The target was a DUF2693 domain-containing protein from Cytophagales, and the sequence used may be only one domain of it. The binder was an antibody Fv, with VH and VL each numbered sequentially from its first residue.

Target sequence: MNKLTNQDRSQVFSTAWSVLPDCTNFAEALRKAWASYKLRKAMNEGIVAFVYRKKDGSFRPAAGTLQLDLLHTDYTPKSEREPQLSVLTYFDAQRMDWRSCKVANLLLAA

Starting Fv: VH: EVKLVESGPELKKPGETVKISCKASGFTFTDYYMNWVKQAPGKGLKWMGWIEAIRGKPTYADDFKGRFAFSLETSASTAYLQINNLKNEDTATYFCARQDNPFTYLDYWGQGTTLTVSS VL: DIVMTQAPATLSVTPGDRVSLSCRASQSVGALLYWYQQKSHESPRLLLKYAKKPESGIPSRFSGSGSGSDFTLTINSVEPEDVGMYYCQNSRSTPLTFGGGTKLEIK

Computed backbone of the complex, before any changes:
Amino acid sequence: MNKLTNQDRSQVFSTAWSVLPDCTNFAEALRKAWASYKLRKAMNEGIVAFVYRKKDGSFRPAAGTLQLDLLHTDYTPKSEREPQLSVLTYFDAQRMDWRSCKVANLLLAA
Amino acid sequence: EVKLVESGPELKKPGETVKISCKASGFTFTDYYMNWVKQAPGKGLKWMGWIEAIRGKPTYADDFKGRFAFSLETSASTAYLQINNLKNEDTATYFCARQDNPFTYLDYWGQGTTLTVSS
Amino acid sequence: DIVMTQAPATLSVTPGDRVSLSCRASQSVGALLYWYQQKSHESPRLLLKYAKKPESGIPSRFSGSGSGSDFTLTINSVEPEDVGMYYCQNSRSTPLTFGGGTKLEIK
């Protein structure tokens, strides 16, 4: 993570409010929001490891990136709509396709 | 400048114990996984496992569960490989190598520690 | 475990030759495949990331192709300094596994 702007901080708080209904309290929502912000920043620089809980309750370790030139591919995001702050969209280097997960379902690092 | 400097060569007898060090510099040690890789004389590279620098949690390949232990001294940015009850087949060069996360490459390698185990 | 199979075991070439080294995975690894060079008496050196992307400082004669389970390292014009062992390595899952290596030597 390099430099934080006031816009970045505002987006993190907006994300926390957006994911709050899926969290036990605002502190958890804020931790998940910061985790998603850090993941997006790191994914612009490489392939990042993270884990999230799937709908069926199982955990999925993922290798995600937003920097497609690392893979020498012309794939564009499948974003048909504006990105949702409560959803983390990434290119999956294991599956070689776009995937997404809910920010509330991220497993936080210790 | 990123560097990994391993301890010097070891000459041991069967049944003894060795502890190899890998001192890191030039990067935030706790952001990385430290890997250990074995290369027996004239043979290829064999992944032994890694240790997460932030949690100190080791993961071992099946062949290295038992006599092998990974540990850290985080304040000294140093990873350790300990091999107990040494056997002749432990004769090899042991490399430490840095890894950003479980899905990435080994970008920086130590110079290797040569271990000779003989009667 | 994902088994990485490299071929040929030894490749004897003349400087200037274009050569290709094969690496096959027993199951798909996506783009999580890395190439290393190890010269005699040295530690391994990262050559290619994500099957295709050269590490900083790697000569342009080295290139990679493939994804999934079939990968190729190509050296467009071999130089005498390229002599050594070449390994592919998977990071799709643990255990991380290396291929058996290809020895590149000059005739």

The target site considered here spanned strands (Ala49 to Val51, Pro61 to Ala63, Met96), loops (Ile47, His72, Ala93 to Arg95) and the helical residues Glu45 and Leu70. All structures and binding outcomes were predictions from modeled interfaces, and none was measured. At each step, a script made substitutions in the template, meaning the best design so far. The first template had no reliable pose on the target.

## Step 1: VH 55 and 103

VH Arg55 to Gly in CDR-H2, with VH Phe103 to Lys in CDR-H3, was predicted to destabilize the complex. One substitution removed a long cationic side chain, and the other put a charge in place of an aromatic ring. Neither design docked convincingly, so no contact could explain the difference.

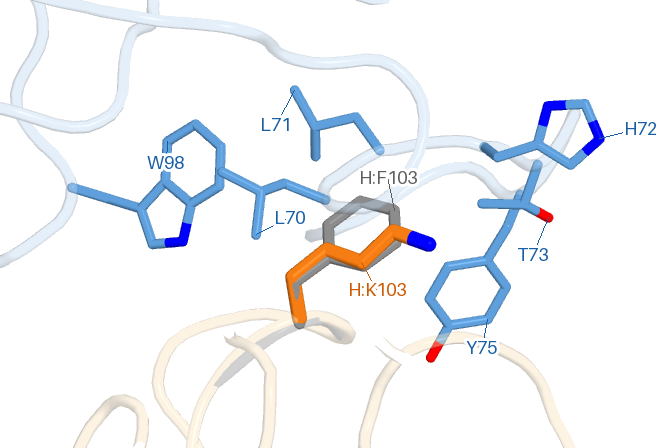
VH Phe103 to Lys near target Leu70, His72, Tyr75 and Trp98, with the old binder laid onto the new pose, the old side chain gray, the new one orange and target residues blue. Only one of the repeated predictions is pictured each time, with dashes for its possible hydrogen bonds; the text goes by what most predictions agree on, which may be fewer bonds.

## Step 2: VL 31 and 92

With VL Ala31 to Asn in CDR-L1 and VL Arg92 to Lys in CDR-L3, predicted affinity fell. The pair added a small amide and kept the positive charge at VL 92. The Fv's position on the target remained uncertain.

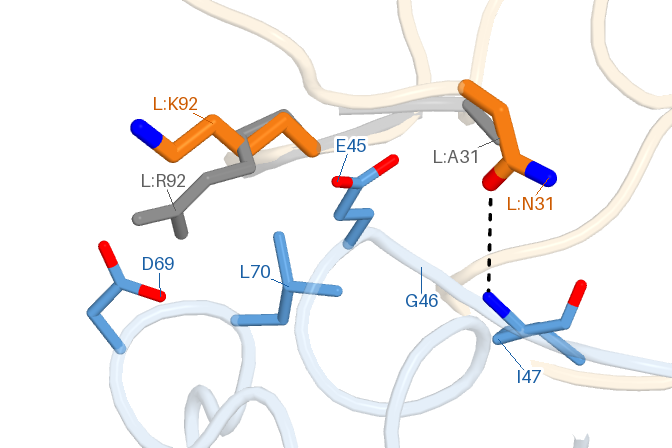
VL Ala31 to Asn and Arg92 to Lys near target Glu45, Ile47, Asp69 and Leu70, with the old binder superimposed on the new pose.

## Step 3: VH 55 and VL 32

The variant carrying VH Arg55 to Tyr and VL Leu32 to Pro underperformed in silico. Proline restricts the backbone and removes its NH, which may have disturbed CDR-L1. Without a dependable pose, though, its effect could not be told from the tyrosine's.

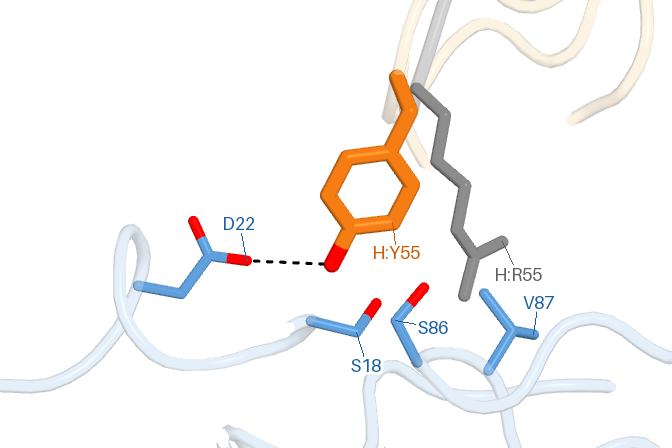
VH Arg55 to Tyr near target Ser18, Asp22, Ser86 and Val87, with the old binder laid onto the new pose.

## Step 4: VH 103 and VL 32

VH Phe103 to Gly and VL Leu32 to Thr together lowered predicted affinity. Both took away hydrophobic surface that a loop could bury against a partner. That was a plausible cost, but there was still no defined interface to check it against.

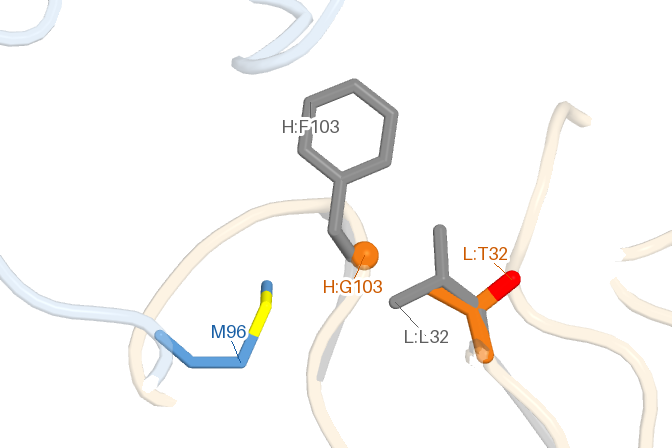
VH Phe103 to Gly and VL Leu32 to Thr near target Met96, with the old binder superimposed on the new pose.

## Step 5: VH 101 and 103

Two CDR-H3 substitutions, VH Asn101 to Ser and Phe103 to Tyr, were predicted to destabilize the complex. They were modest changes, a shorter polar side chain and a hydroxyl added to a ring. The binding mode stayed unresolved.

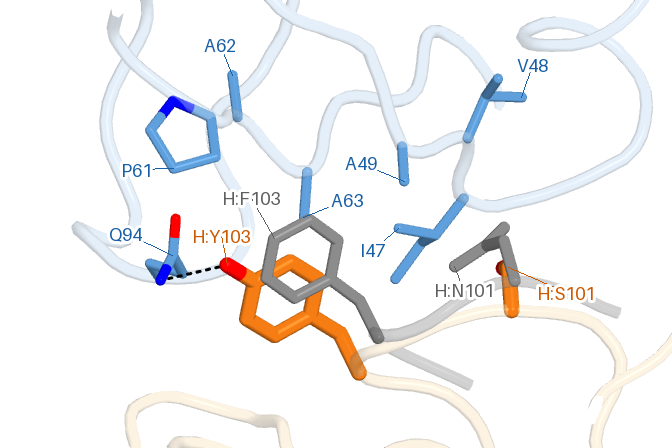
VH Asn101 to Ser and Phe103 to Tyr near target Ile47, Ala49, Pro61 to Ala63 and Gln94.

## Step 6: VL 32 and 92

Predicted affinity fell with VL Leu32 to Met and Arg92 to Tyr. A branched hydrophobic side chain became a more flexible one, and a cation became an aromatic ring. No trustworthy pose emerged, so the starting Fv remained the template.

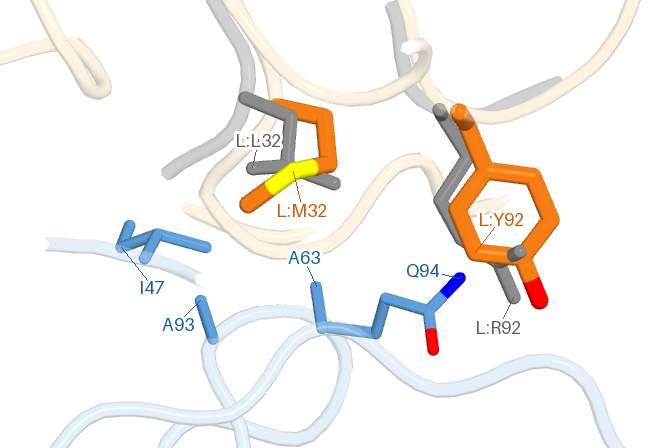
VL Leu32 to Met and Arg92 to Tyr near target Ile47, Ala63, Ala93 and Gln94.

## Step 7: VL 92 and 93

VL Arg92 to Tyr, paired with VL Ser93 to Glu, was predicted to stabilize the complex, and the variant became the template. The Fv now had a well-defined pose. VL Tyr92 lay against target Gln94 and hydrogen-bonded to it through its own backbone, while VL Glu93 made no lasting contact.

A flat ring is a reasonable partner for a glutamine side chain. Yet the same tyrosine had not helped alongside VL Met32 in step 6. Keeping VL Leu32, adding Glu93, or both may therefore have mattered.

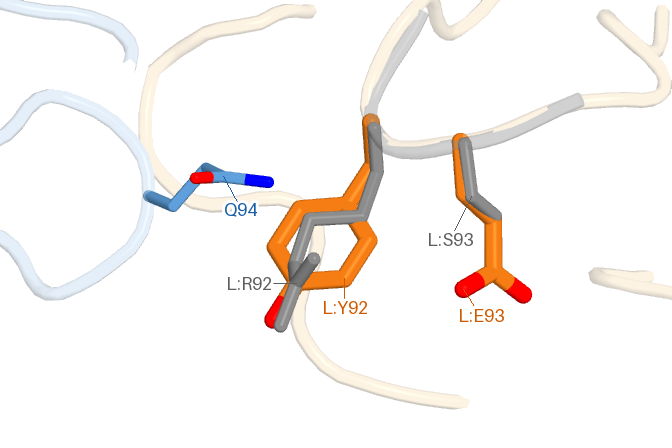
VL Arg92 to Tyr and Ser93 to Glu beside target Gln94.

## Step 8: VH 103 and 104

VH Phe103 to Thr with Thr104 to Ala underperformed badly in silico. In the template, VH Phe103 covered target Ala49, Pro61, Ala62, Ala63 and Gln94, whereas VH Thr104 only grazed Ile47. The variant no longer docked reliably.

Proline and alanines offer a low, nonpolar surface that a small polar threonine would cover poorly. The change at VH 103 was thus the likelier cause, though it was not tested alone.

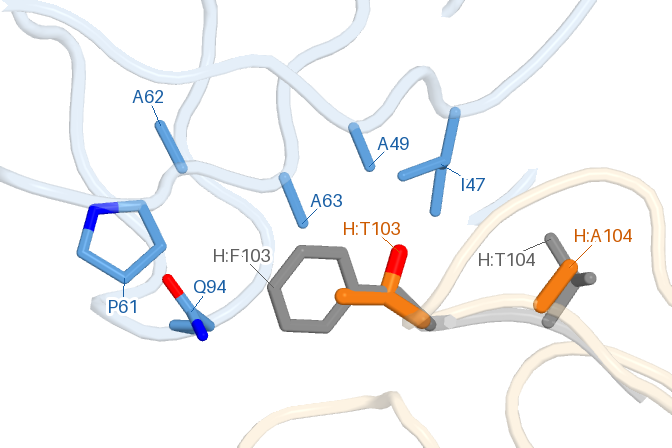
VH Phe103 to Thr and Thr104 to Ala near target Ile47, Ala49, Pro61 to Ala63 and Gln94.

## Step 9: VH 103 and VL 31

With VH Phe103 to Leu and VL Ala31 to Tyr, predicted affinity rose sharply, and both were carried forward. VH Leu103 kept the packing on target Pro61, Ala62, Ala63 and Gln94 but gave up Ala49. VL Ala31 had touched target Met96 and made a backbone-to-backbone hydrogen bond with Ala93. The tyrosine kept both interactions and added packing on Ile47 and Ala93.

The pose also shifted. VH Asn101 moved its hydrogen bond from the backbone of target Ile47 to that of Phe50, VH Pro102 settled on Pro61, and VL Tyr50 left Leu70. Leucine apparently supplied enough nonpolar bulk for the strand surface while the new ring reached further hydrophobic residues, but their shares of the gain could not be separated.

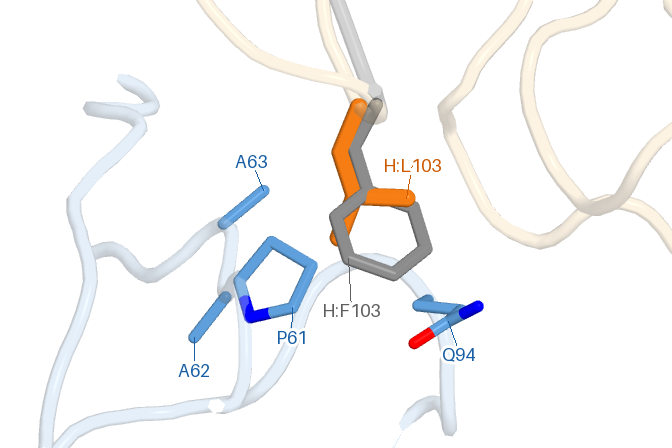
VH Phe103 to Leu against target Pro61, Ala62, Ala63 and Gln94, with the old binder laid onto the new pose.

## Step 10: VL 32 and 50

VL Leu32 to Tyr and VL Tyr50 to Phe, the latter in CDR-L2, were predicted to destabilize the complex severely. VL Leu32 had rested on target Ala93 and Gln94, and VL Tyr50 on Ile47. After the change, the pose was no longer credible. Phenylalanine kept the ring at VL 50, so the stronger suspect was the tyrosine at VL 32, perhaps too bulky so close to the target loop.

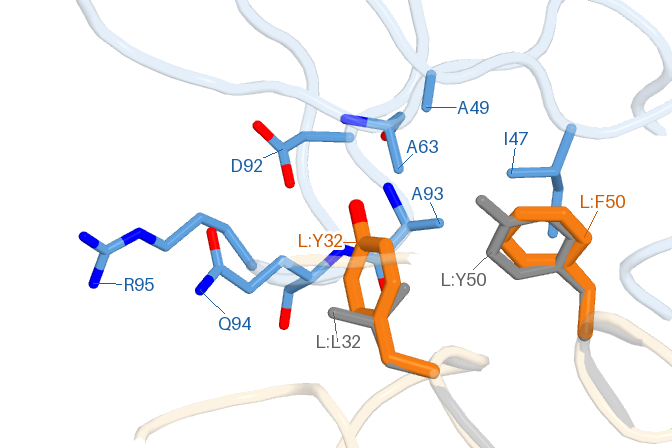
VL Leu32 to Tyr and Tyr50 to Phe, laid onto the template's pose near target Ile47, Ala49, Ala63 and Asp92 to Arg95.

## Step 11: VL 30 and 50

Predicted affinity fell steeply with VL Gly30 to Ile and Tyr50 to Lys. The glycine had just brushed target Ala93, Gln94 and Met96, and there may have been no room for a branched side chain. Lysine, meanwhile, offered a charge to Ile47 in place of a ring. Either could account for the loss of a defined pose.

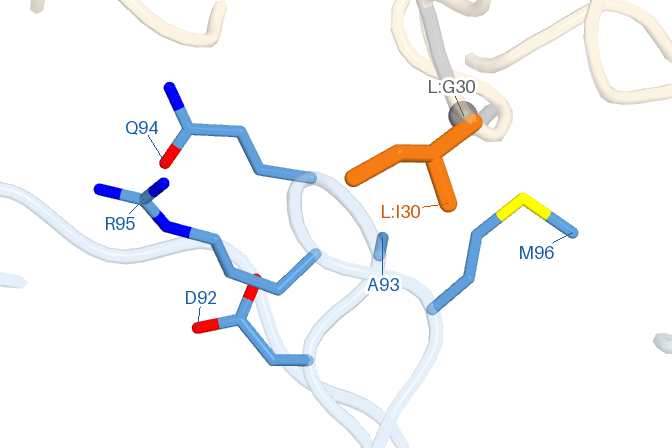
VL Gly30 to Ile, laid onto the template's pose beside target Asp92 to Met96.

## Step 12: VH 31 and 55

VH Asp31 to Thr in CDR-H1, combined with VH Arg55 to Gln, outperformed the template in silico and replaced it. VH 31 had no persistent target contact before or after, and VH 55 lost only a glancing one with Phe59. Elsewhere, VL Tyr31 gained packing on target Leu70. Removing these peripheral charges may have let the Fv settle a little differently, but the contacts at the substituted positions did not explain the gain.

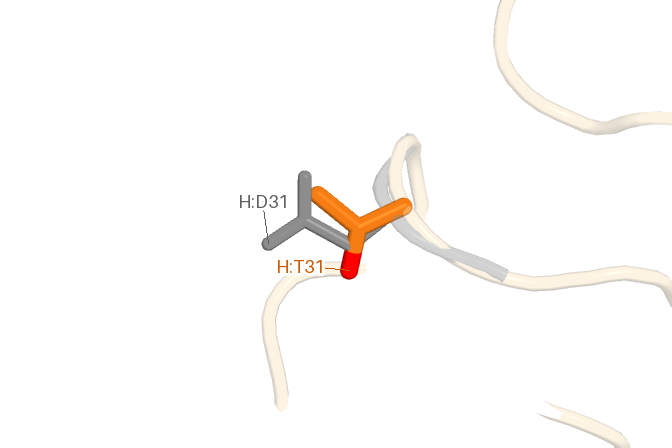
VH Asp31 to Thr, with no target residue close enough to be drawn.

## Step 13: VL 50 and 52

VL Tyr50 to Phe with Lys52 to His left predicted affinity essentially unchanged, and the template was kept. VL Phe50 packed on target Ile47 as the tyrosine had. VL His52 sat against Leu70, which the lysine had hardly reached, with no net benefit. The hydroxyl at VL 50 thus seemed dispensable, which strengthened the case against VL Tyr32 in step 10.

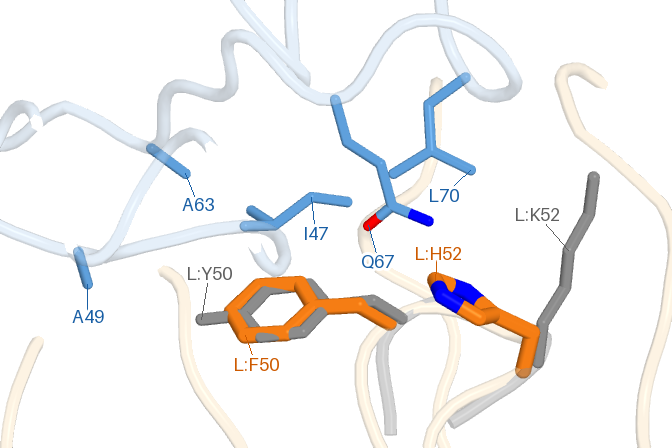
VL Tyr50 to Phe and Lys52 to His near target Ile47, Ala49, Ala63, Gln67 and Leu70.

## Step 14: VL 30 and 50

The pair VL Gly30 to Ser and Tyr50 to Leu was predicted to destabilize the complex greatly. The glycine's light contact with the target loop and the ring's packing on Ile47 gave way to an uncertain pose. These substitutions were milder than those of step 11, suggesting a need for glycine at VL 30, a ring at VL 50, or both. Because both variants changed both positions, the question stayed open.

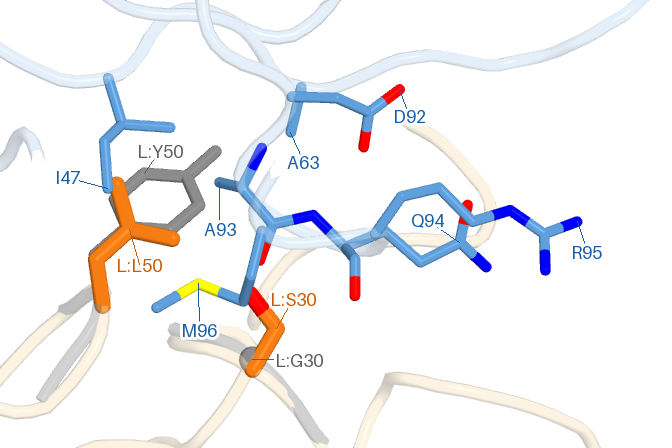
VL Gly30 to Ser and Tyr50 to Leu, laid onto the template's pose near target Ile47, Ala63 and Asp92 to Met96.

## Step 15: VL 29 and 31

VL Val29 to Ile with Tyr31 to Ala underperformed in silico. The template's VL Tyr31 packed on target Ile47, Leu70, Ala93 and Met96, and hydrogen-bonded to His72 and the Leu70 backbone. Alanine retained only the main-chain hydrogen bond with Ala93. VL Ile29, like the valine, skimmed Ala93, adding only a faint touch on Gln94. The missing tyrosine side chain was the most likely reason for the decline.

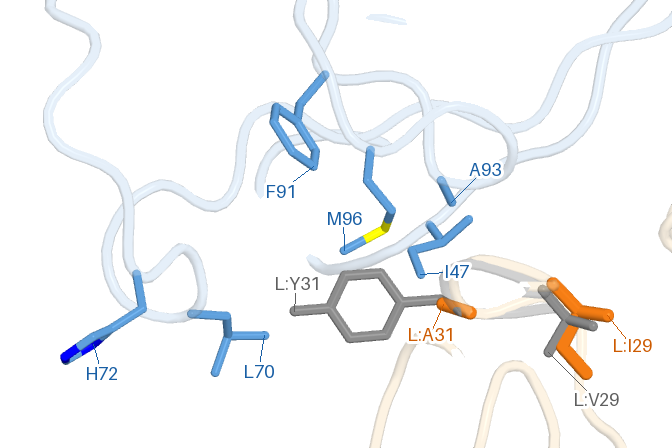
VL Val29 to Ile and Tyr31 to Ala near target Ile47, Leu70, His72, Phe91, Ala93 and Met96.

## What the target favored

The best design was the template from step 12, with a well-defined modeled interface and far higher predicted affinity than the start. It carried VH Thr31, Gln55 and Leu103, and VL Tyr31, Tyr92 and Glu93.

Final Fv: VH: EVKLVESGPELKKPGETVKISCKASGFTFTTYYMNWVKQAPGKGLKWMGWIEAIQGKPTYADDFKGRFAFSLETSASTAYLQINNLKNEDTATYFCARQDNPLTYLDYWGQGTTLTVSS VL: DIVMTQAPATLSVTPGDRVSLSCRASQSVGYLLYWYQQKSHESPRLLLKYAKKPESGIPSRFSGSGSGSDFTLTINSVEPEDVGMYYCQNSYETPLTFGGGTKLEIK

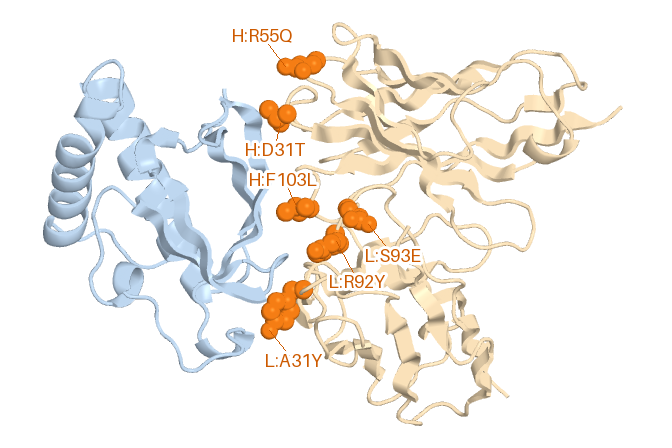
The final complex, with the target pale blue, the Fv pale orange and side chains that differ from the start as orange spheres.

On the target strands, the predictions favored a sizeable nonpolar side chain at VH 103, with leucine covering Pro61, Ala62 and Gln94. Next to it, VH Pro102 met Pro61, and VH Asn101 packed on Ala49 and hydrogen-bonded to the Phe50 backbone.

In VL, they favored tyrosine at 31, whose ring could pack among target Ile47, Leu70, Ala93 and Met96 while its hydroxyl offered hydrogen bonding toward Leu70 and His72. Framework VL Ser67 also hydrogen-bonded to His72. VL Leu32 and Tyr92 held the target loop around Gln94, and either tyrosine or phenylalanine at VL 50 suited Ile47.

The predictions disfavored small or polar residues at VH 103, alanine in place of VL Tyr31, replacement of VL Leu32, a side chain at VL 30 and loss of the ring at VL 50. Each warning rested on paired substitutions, so the last two in particular could not be separated.